# Mutations in a minibinder against glutathione S-transferase Mu 1

The target is glutathione S-transferase Mu 1.

Target sequence: MPMILGYWDIRGLAHAIRLLLEYTDSSYEEKKYTMGDAPDYDRSQWLNEKFKLGLDFPNLPYLIDGAHKITQSNAILCYIARKHNLCGETEEEKIRVDILENQTMDNHMQLGMICYNPEFEKLKPKYLEELPEKLKLYSEFLGKRPWFAGNKITFVDFLVYDVLDLHRIFEPKCLDAFPNLKDFISRFEGLEKISAYMKSSRFLPRPVFSKMAVWGNK

Starting binder sequence: ESFFELLVKNAHNVPKLREIVRKYARENKSKEFQQLAYHYMALVDALARGEIDEQQFREEVLVPLTEM

Predicted complex (target, then binder):
């Protein structure tokens, strides 16, 4: 029986999850919820089901795999990754996985905070000014490794790919100073299952954020 | 203080909420923001009419951040 991934019909927090499900050849279906148009932004498709799914902490995204009903996008990624040995093997690799799981969420939310803010245009210059230092930390953390935890791909490479790609969309030249990050993106996009998924009709790279966002709603 | 923080902080003060939303609407003429300003003003109006309480108002304001 296929797993069910529930989320809005956008990229958002589901992008890394979709990439990981495709990479692992997981059998899954999506329940995509549609938010209504401005100015109402009707959420009734989700709200009518929110408390009827048996989720302990009801929210989007969720994953239902038989008796396992999981919320939190990072918990969903960890769940899938454990089934496929994509969580790191050594203590050092596991530490790096833990750091990046949390760091990528912070950076994703930092971008979201300005993109949903009505003052987006006033906030954007400072965000762009600070962005090179954020990316420098990712570049230094990767170093000469092929993957962020080490020699083998883990689920955090999906999160880092998503965050870096989001910032390329936001500021197309932001990675020009970081050749190893550009190489990492190419390596990730070159994975057979990822390349195939990105060419498929199932691939949903946009909109990045919801209809309520000032930037990334298209 | 962010737009969201200002609205949440002032949920008890409908006149102040209207002032905040109107100020932001004057400062940004884009179609996208005008639609958002209309949305937030509709929430303020619902609060003023008692259709939602202060807690519900705060929850609705934060939807973009909590339901990303």
């Amino acid at each position: 029986m296929p797993m069910i991934l529930g989320y809005w019909d956008i990229r958002g927090l589901a992008h890394a999850i979709r990439l990981l499900l495709e990479y692992t050849d997981s059998s899954y279906e999506e329940k995509k919820y549609t938010m209504g148009d401005a100015p109402d932004y009707d959420r009734s498709q989700w709200l009518n089901e929110k408390f009827k799914l048996g989720l302990d902490f009801p929210n989007l995204p969720y994953l239902i795999d038989g008796a396992h009903k999981i919320t939190q996008s990072n918990a969903i990624l960890c769940y899938i990754a454990r089934k496929h040995n994509l969580c790191g093997e050594t203590e050092e690799e596991k530490i790096r996985v833990d750091i990046l799981e949390n760091q990528t969420m912070d950076n994703h939310m930092q971008l979201g905070m300005i993109c949903y803010n009505p003052e987006f245009e006033k906030l954007k210059p400072k965000y762009l000014e600070e962005l090179p230092e954020k990316l420098k930390l990712y570049s230094e953390f990767l170093g000469k490794r092929p993957w962020f935890a080490g020699n083998k791909i883990t689920f955090v490479d999906f999160l880092v790919y998503d965050v870096l790609d989001l910032h390329r969309i936001f500021e197309p030249k932001c990675l020009d100073a970081f050749p190893n990050l550009k190489d990492f993106i190419s390596r990730f996009e070159g994975l057979e299952k990822i390349s195939a998924y990105m060419k498929s009709s199932r691939f949903l790279p946009r909109p990045v954020f919801s209809k309520m966002a000032v930037w990334g709603n298209k | 203080e962010s737009f969201f923080e200002l609205l949440v902080k002032n949920a008890h003060n409908v006149p102040k909420l209207r002032e905040i939303v109107r100020k932001y609407a004057r400062e940004n003429k884009s179609k996208e923001f005008q639609q958002l300003a209309y949305h937030y003003m509709a929430l303020v109006d619902a609060l003023a009419r008692g259709e939602i309480d202060e807690q519900q108002f705060r929850e609705e304001v934060l939807v973009p951040l909590t339901e990303m």

Every structure and effect here is computed rather than measured, with outcomes drawn from comparing predicted interfaces.

1. Does S2H make this binder stickier to the target? Prediction: No, about equally sticky. In the binder's N-terminal loop, S2 only grazes target N117, and histidine adds just a faint touch on target E119. Binder F4 loses its packing on N117. The starting design remains the current lead.

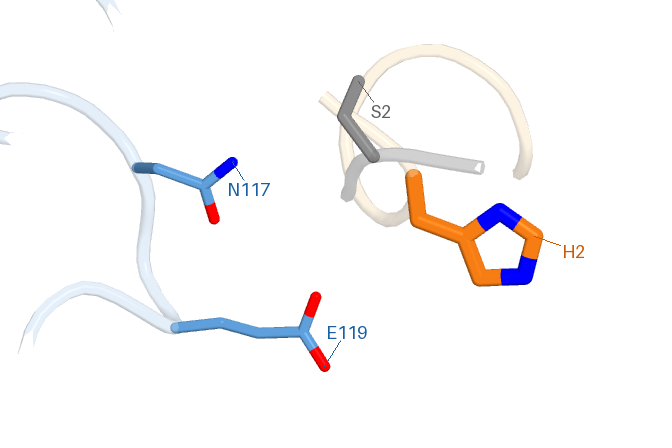
S2H near target N117 and E119, with the old side chain gray, the new one orange and target residues blue. Each close-up shows one of several predicted models, with close polar atoms joined by dashes; a bond that most other predictions lack is treated as absent in the text.

2. What does Y38A do to affinity for the target? Prediction: Affinity increases. Binder Y38, in helix 3, rests against target P39, which alanine hardly reaches. The ring may cost more to accommodate than it returns, though the contacts alone do not explain the gain. This mutant becomes the current lead.

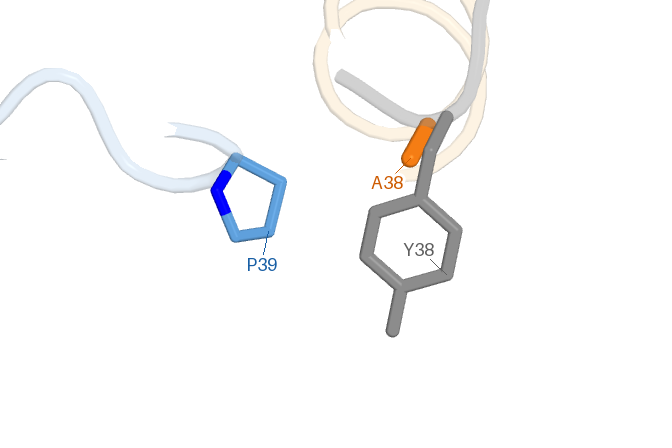
Y38A beside target P39.

3. Is the M68Q mutant a stronger binder? Prediction: No, it is weaker. The binder's C-terminal methionine lies against target M109, G112, Y116 and F209. Glutamine keeps the backbone hydrogen bond to target Y7 but packs only against Y116, and binder T66 loses its backbone hydrogen bond to target N59. In this pose, a polar amide probably suits the largely nonpolar patch less well. M68 stays.

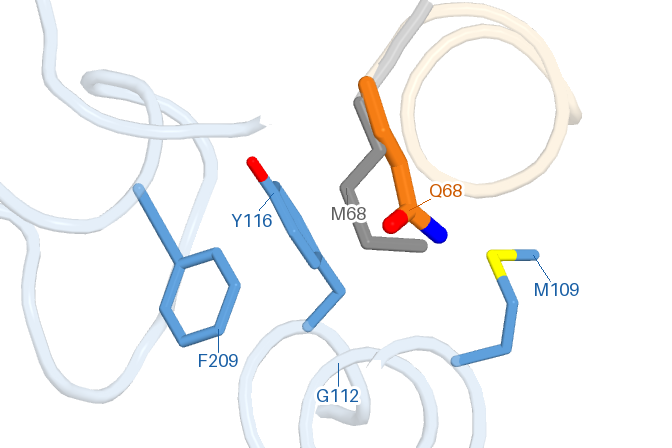
M68Q with target M109, G112, Y116 and F209.

4. Does S2N make the binder stickier? Prediction: No, about as sticky as the current lead. Asparagine brushes target N117, as serine does, and also E119, while binder H39 gains packing against target P39. Position 2 seems too peripheral to matter much, and serine stays.

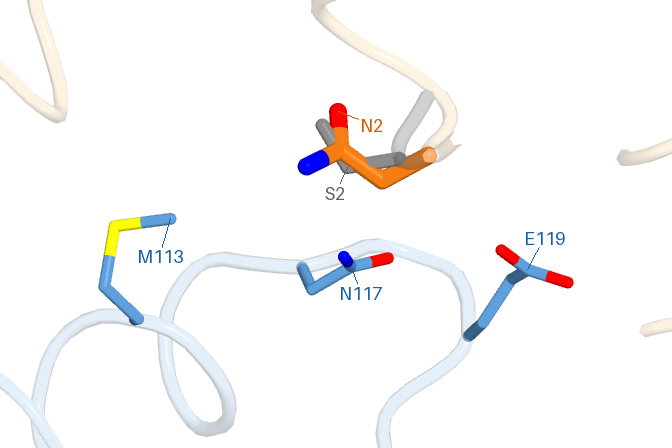
S2N near target M113, N117 and E119.

5. How does E67D affect affinity? Prediction: Affinity decreases. In the binder's C-terminal loop, E67 forms a salt bridge with target R43 and a backbone hydrogen bond to target W8. Aspartate keeps the bridge, but the W8 bond goes, as does the bond from binder T66 to target N59. The shorter side chain may pull the tail out of place. E67 is kept.

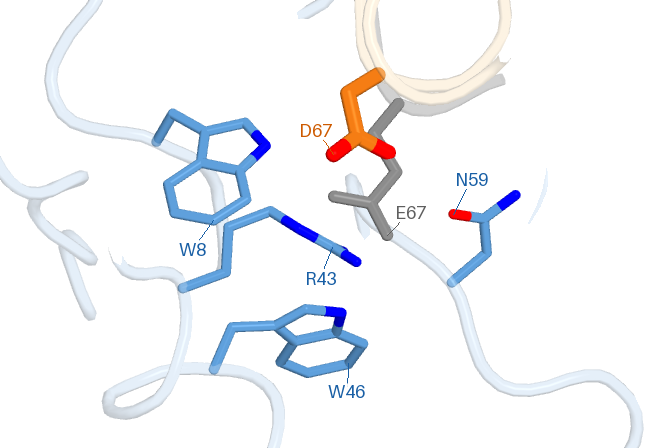
E67D among target W8, R43, W46 and N59.

6. Is the E32Y mutant a stronger binder? Prediction: No, it binds more weakly. Binder E32, in helix 3, sits against target V214, whereas tyrosine leans on target N217 and K218. Binder T66 again loses its bond to target N59, so the bulky ring may shift how the binder sits. The current lead is unchanged.

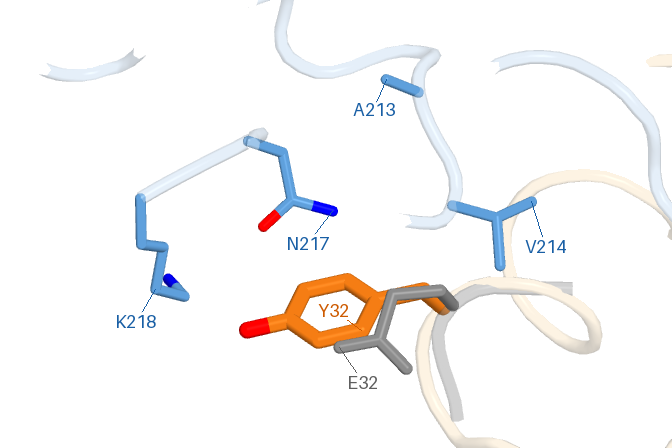
E32Y with target A213, V214, N217 and K218.

7. Does E67N make the binder stickier? Prediction: No, less sticky. Neutral asparagine gives up both the salt bridge to target R43 and the backbone bond to target W8, leaving only glancing contacts. Binder T66 also loses its bond to target N59. Together with E67D, this suggests that both charge and reach matter, and glutamate stays.

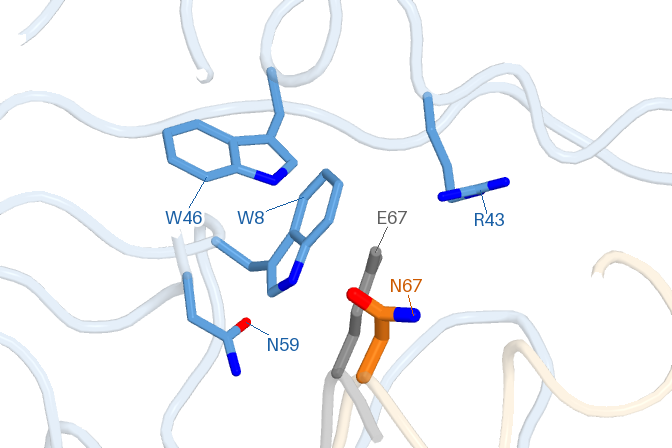
E67N among target W8, R43, W46 and N59.

8. What is the effect of H39V on affinity? Prediction: Affinity decreases sharply. Binder H39, in helix 3, hydrogen-bonds to the backbone of target P39 and nestles against target Y41 and M212. Valine's side chain offers neither that bond nor a flat ring, a plausible cause, but the mutant cannot be placed reliably enough to read its contacts. H39 is retained.

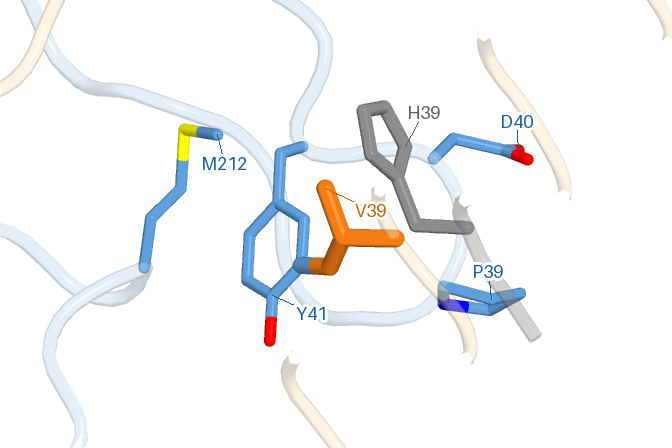
H39V with target P39, D40, Y41 and M212.

9. Is the A37L mutant a stronger binder? Prediction: Yes, stronger. Binder A37, in helix 3, has no lasting contact with the target, while leucine reaches target P118. Binder H39 gains packing against target P39, and binder L36 leaves target M212. Covering the nonpolar proline ring probably supplies the benefit. A37L joins Y38A in the current lead.

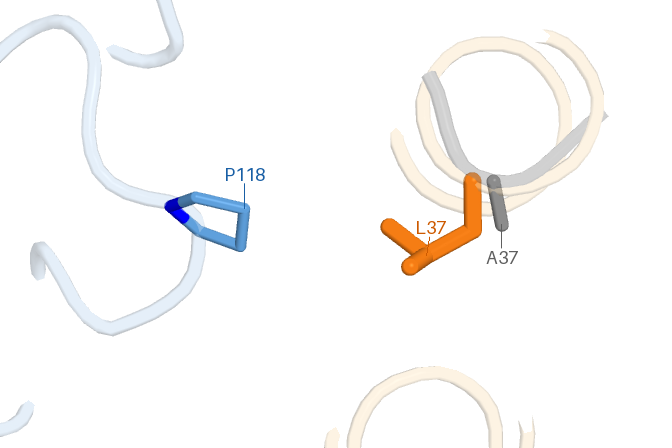
A37L beside target P118.

10. Does E32R make the binder stickier? Prediction: No, less sticky. In the current lead, binder E32 forms a salt bridge with target K218, which arginine trades for a hydrogen bond to target N217. Binder L65 and E67 also lose packing against target M113 and R43, respectively. As with tyrosine, a larger residue without negative charge may fit poorly here. E32 stays.

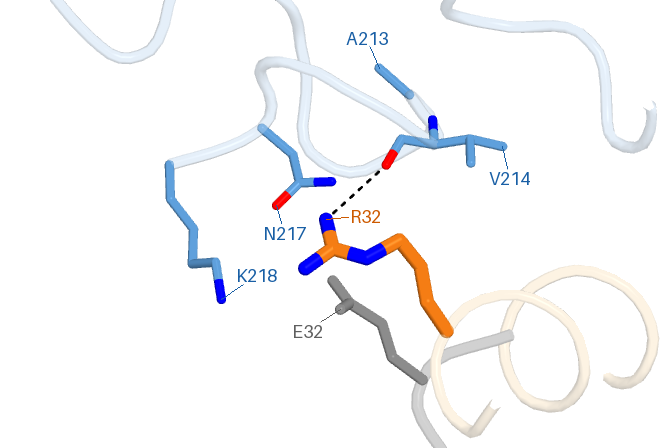
E32R with target A213, V214, N217 and K218.

11. How does F4Y change affinity? Prediction: Affinity falls steeply. Binder F4, in helix 1, presses against target Y116 and N117. Tyrosine contacts target Y116 and P118 and hydrogen-bonds to the Y116 backbone, while binder Y24 and L36 gain packing. These contacts do not explain the loss, although burying a hydroxyl can cost more than its bond repays. F4 is kept.

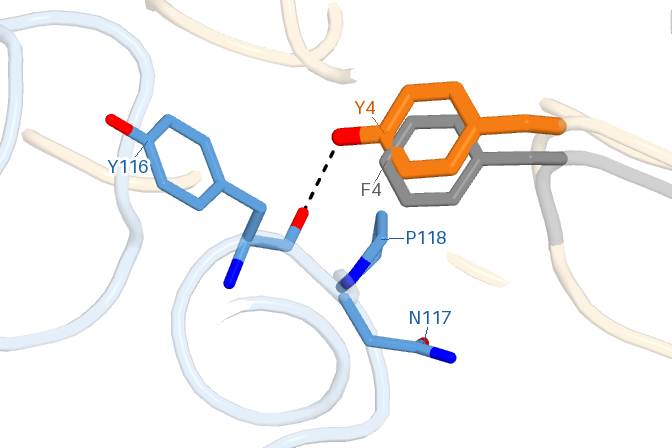
F4Y beside target Y116, N117 and P118.

12. Is the F33S mutant a stronger binder? Prediction: Yes, it binds more strongly. Binder F33, in helix 3, touches target P118; serine keeps that contact and adds a hydrogen bond to the proline's backbone. Binder N28 now meets P118 too, and binder E27 gains a backbone hydrogen bond to target K122, though it nears the like-charged target E119. Binder Y24 loses its hydrogen bond to E119, binder E32 its salt bridge to target K218, and binder L36 its packing on target Y41. The smaller residue may let the binder settle around P118. F33S is carried into the current lead.

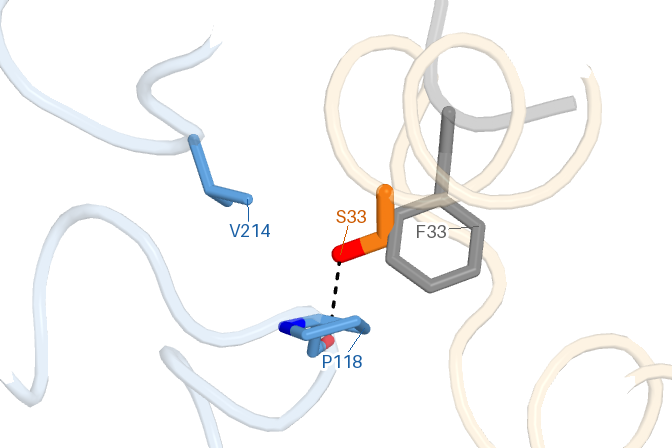
F33S with target P118 and V214.

13. Does L37K make the binder stickier? Prediction: No, far less sticky. Leucine covers target P118, but lysine finds no steady partner. Binder S33 also loses its packing on P118, and binder E27 its backbone bond to target K122, although binder H39 regains target M212. With the alanine comparison, this suggests that position 37 needs nonpolar bulk. L37 stays.

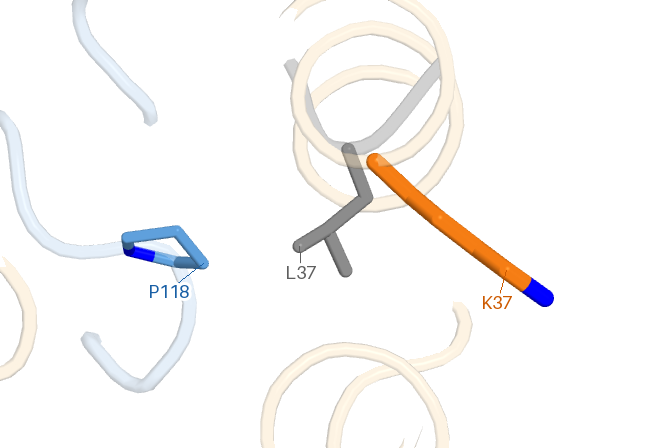
L37K beside target P118.

14. What does P64E do to affinity? Prediction: Affinity decreases. Binder P64, in helix 4, lies against target Y116 and M212, and glutamate keeps only M212. A compact nonpolar ring probably matches these aromatic and sulfur-bearing neighbors better than a flexible, charged chain does. The mutation is set aside.

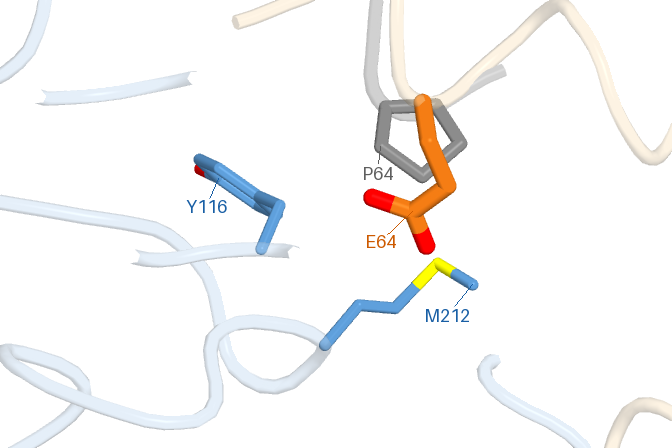
P64E with target Y116 and M212.

15. Is the Q35W mutant a stronger binder? Prediction: No, it binds about as well. Binder Q35, in helix 3, contacts target A38, and tryptophan extends onto target P39 as well. As with the tyrosine removed from binder position 38, aromatic bulk against this loop seems to offer no advantage. Q35 remains.

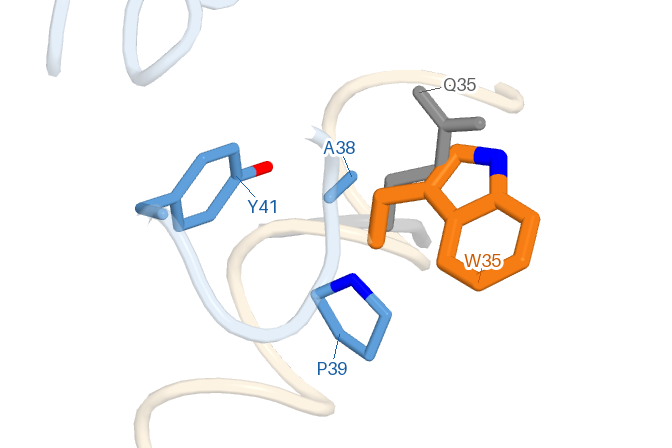
Q35W near target A38, P39 and Y41.

16. Does M68Q make the binder stickier now that it carries A37L and F33S? Prediction: No, about equally sticky. In the current lead, binder M68 packs only against target Y116. Glutamine exchanges this for a backbone hydrogen bond to target Y7, and binder L65 slips off target M113. Methionine has less packing to lose than before, which may explain the different outcome. M68 stays.

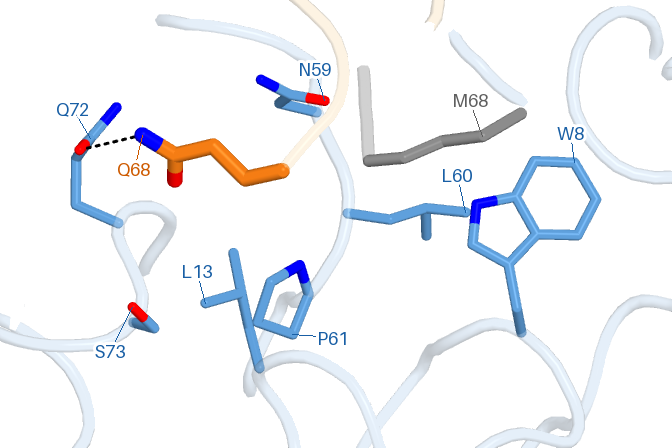
M68Q with target residues including W8, L13 and N59.

17. How does E27Y affect affinity? Prediction: There is no discernible effect. Binder E27, in helix 2, makes a salt bridge and a backbone hydrogen bond with target K122 but sits near the negative target E119. Tyrosine makes no consistent contact, so lost attraction and relieved repulsion may cancel. The current lead stands.

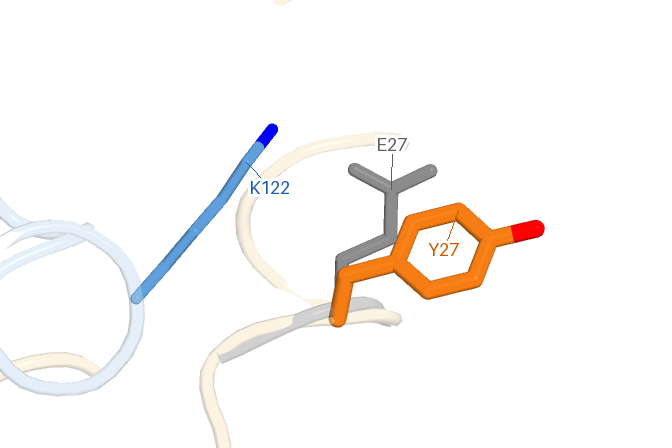
E27Y near target K122.

The best design of the series carries F33S, A37L and Y38A. It is predicted to bind far better than the start, and its interface is modelled with confidence.

Final binder sequence: ESFFELLVKNAHNVPKLREIVRKYARENKSKESQQLLAHYMALVDALARGEIDEQQFREEVLVPLTEM

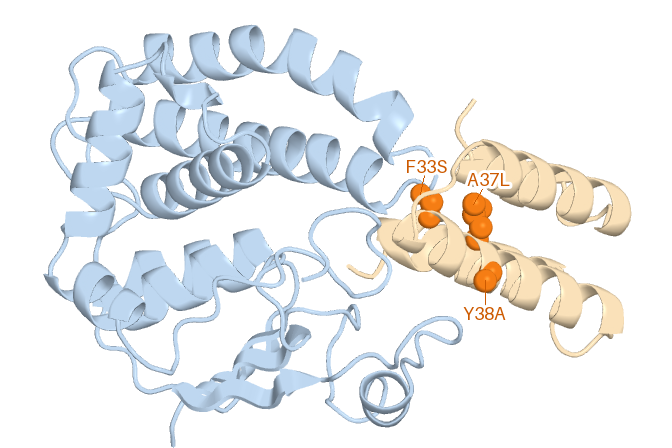
The final complex, with the target pale blue, the binder pale orange and the side chains that differ from the start as orange spheres.

What, then, does this target want from a binder? Around target Y116, N117 and P118, the predictions favor phenylalanine at binder position 4, a nonpolar leucine at 37 and a small hydrogen-bonding serine at 33. At the target loop holding P39 and Y41, they favor histidine at binder position 39, bonded to the target backbone, with a small residue at 38. Toward the binder's C-terminus, they favor proline at 64 against target Y116 and M212, and glutamate at 67, with the charge and reach to suit target R43. Glutamate is also preferred at binder position 32, while methionine at 68 seems to matter only when it is well packed.

The predictions argue against a hydroxyl on binder F4, lysine at 37, valine at 39, glutamate at 64, a shorter side chain at 67, and tyrosine or arginine at 32. The mutations tried at binder positions 2, 27 and 35 leave predicted affinity about the same.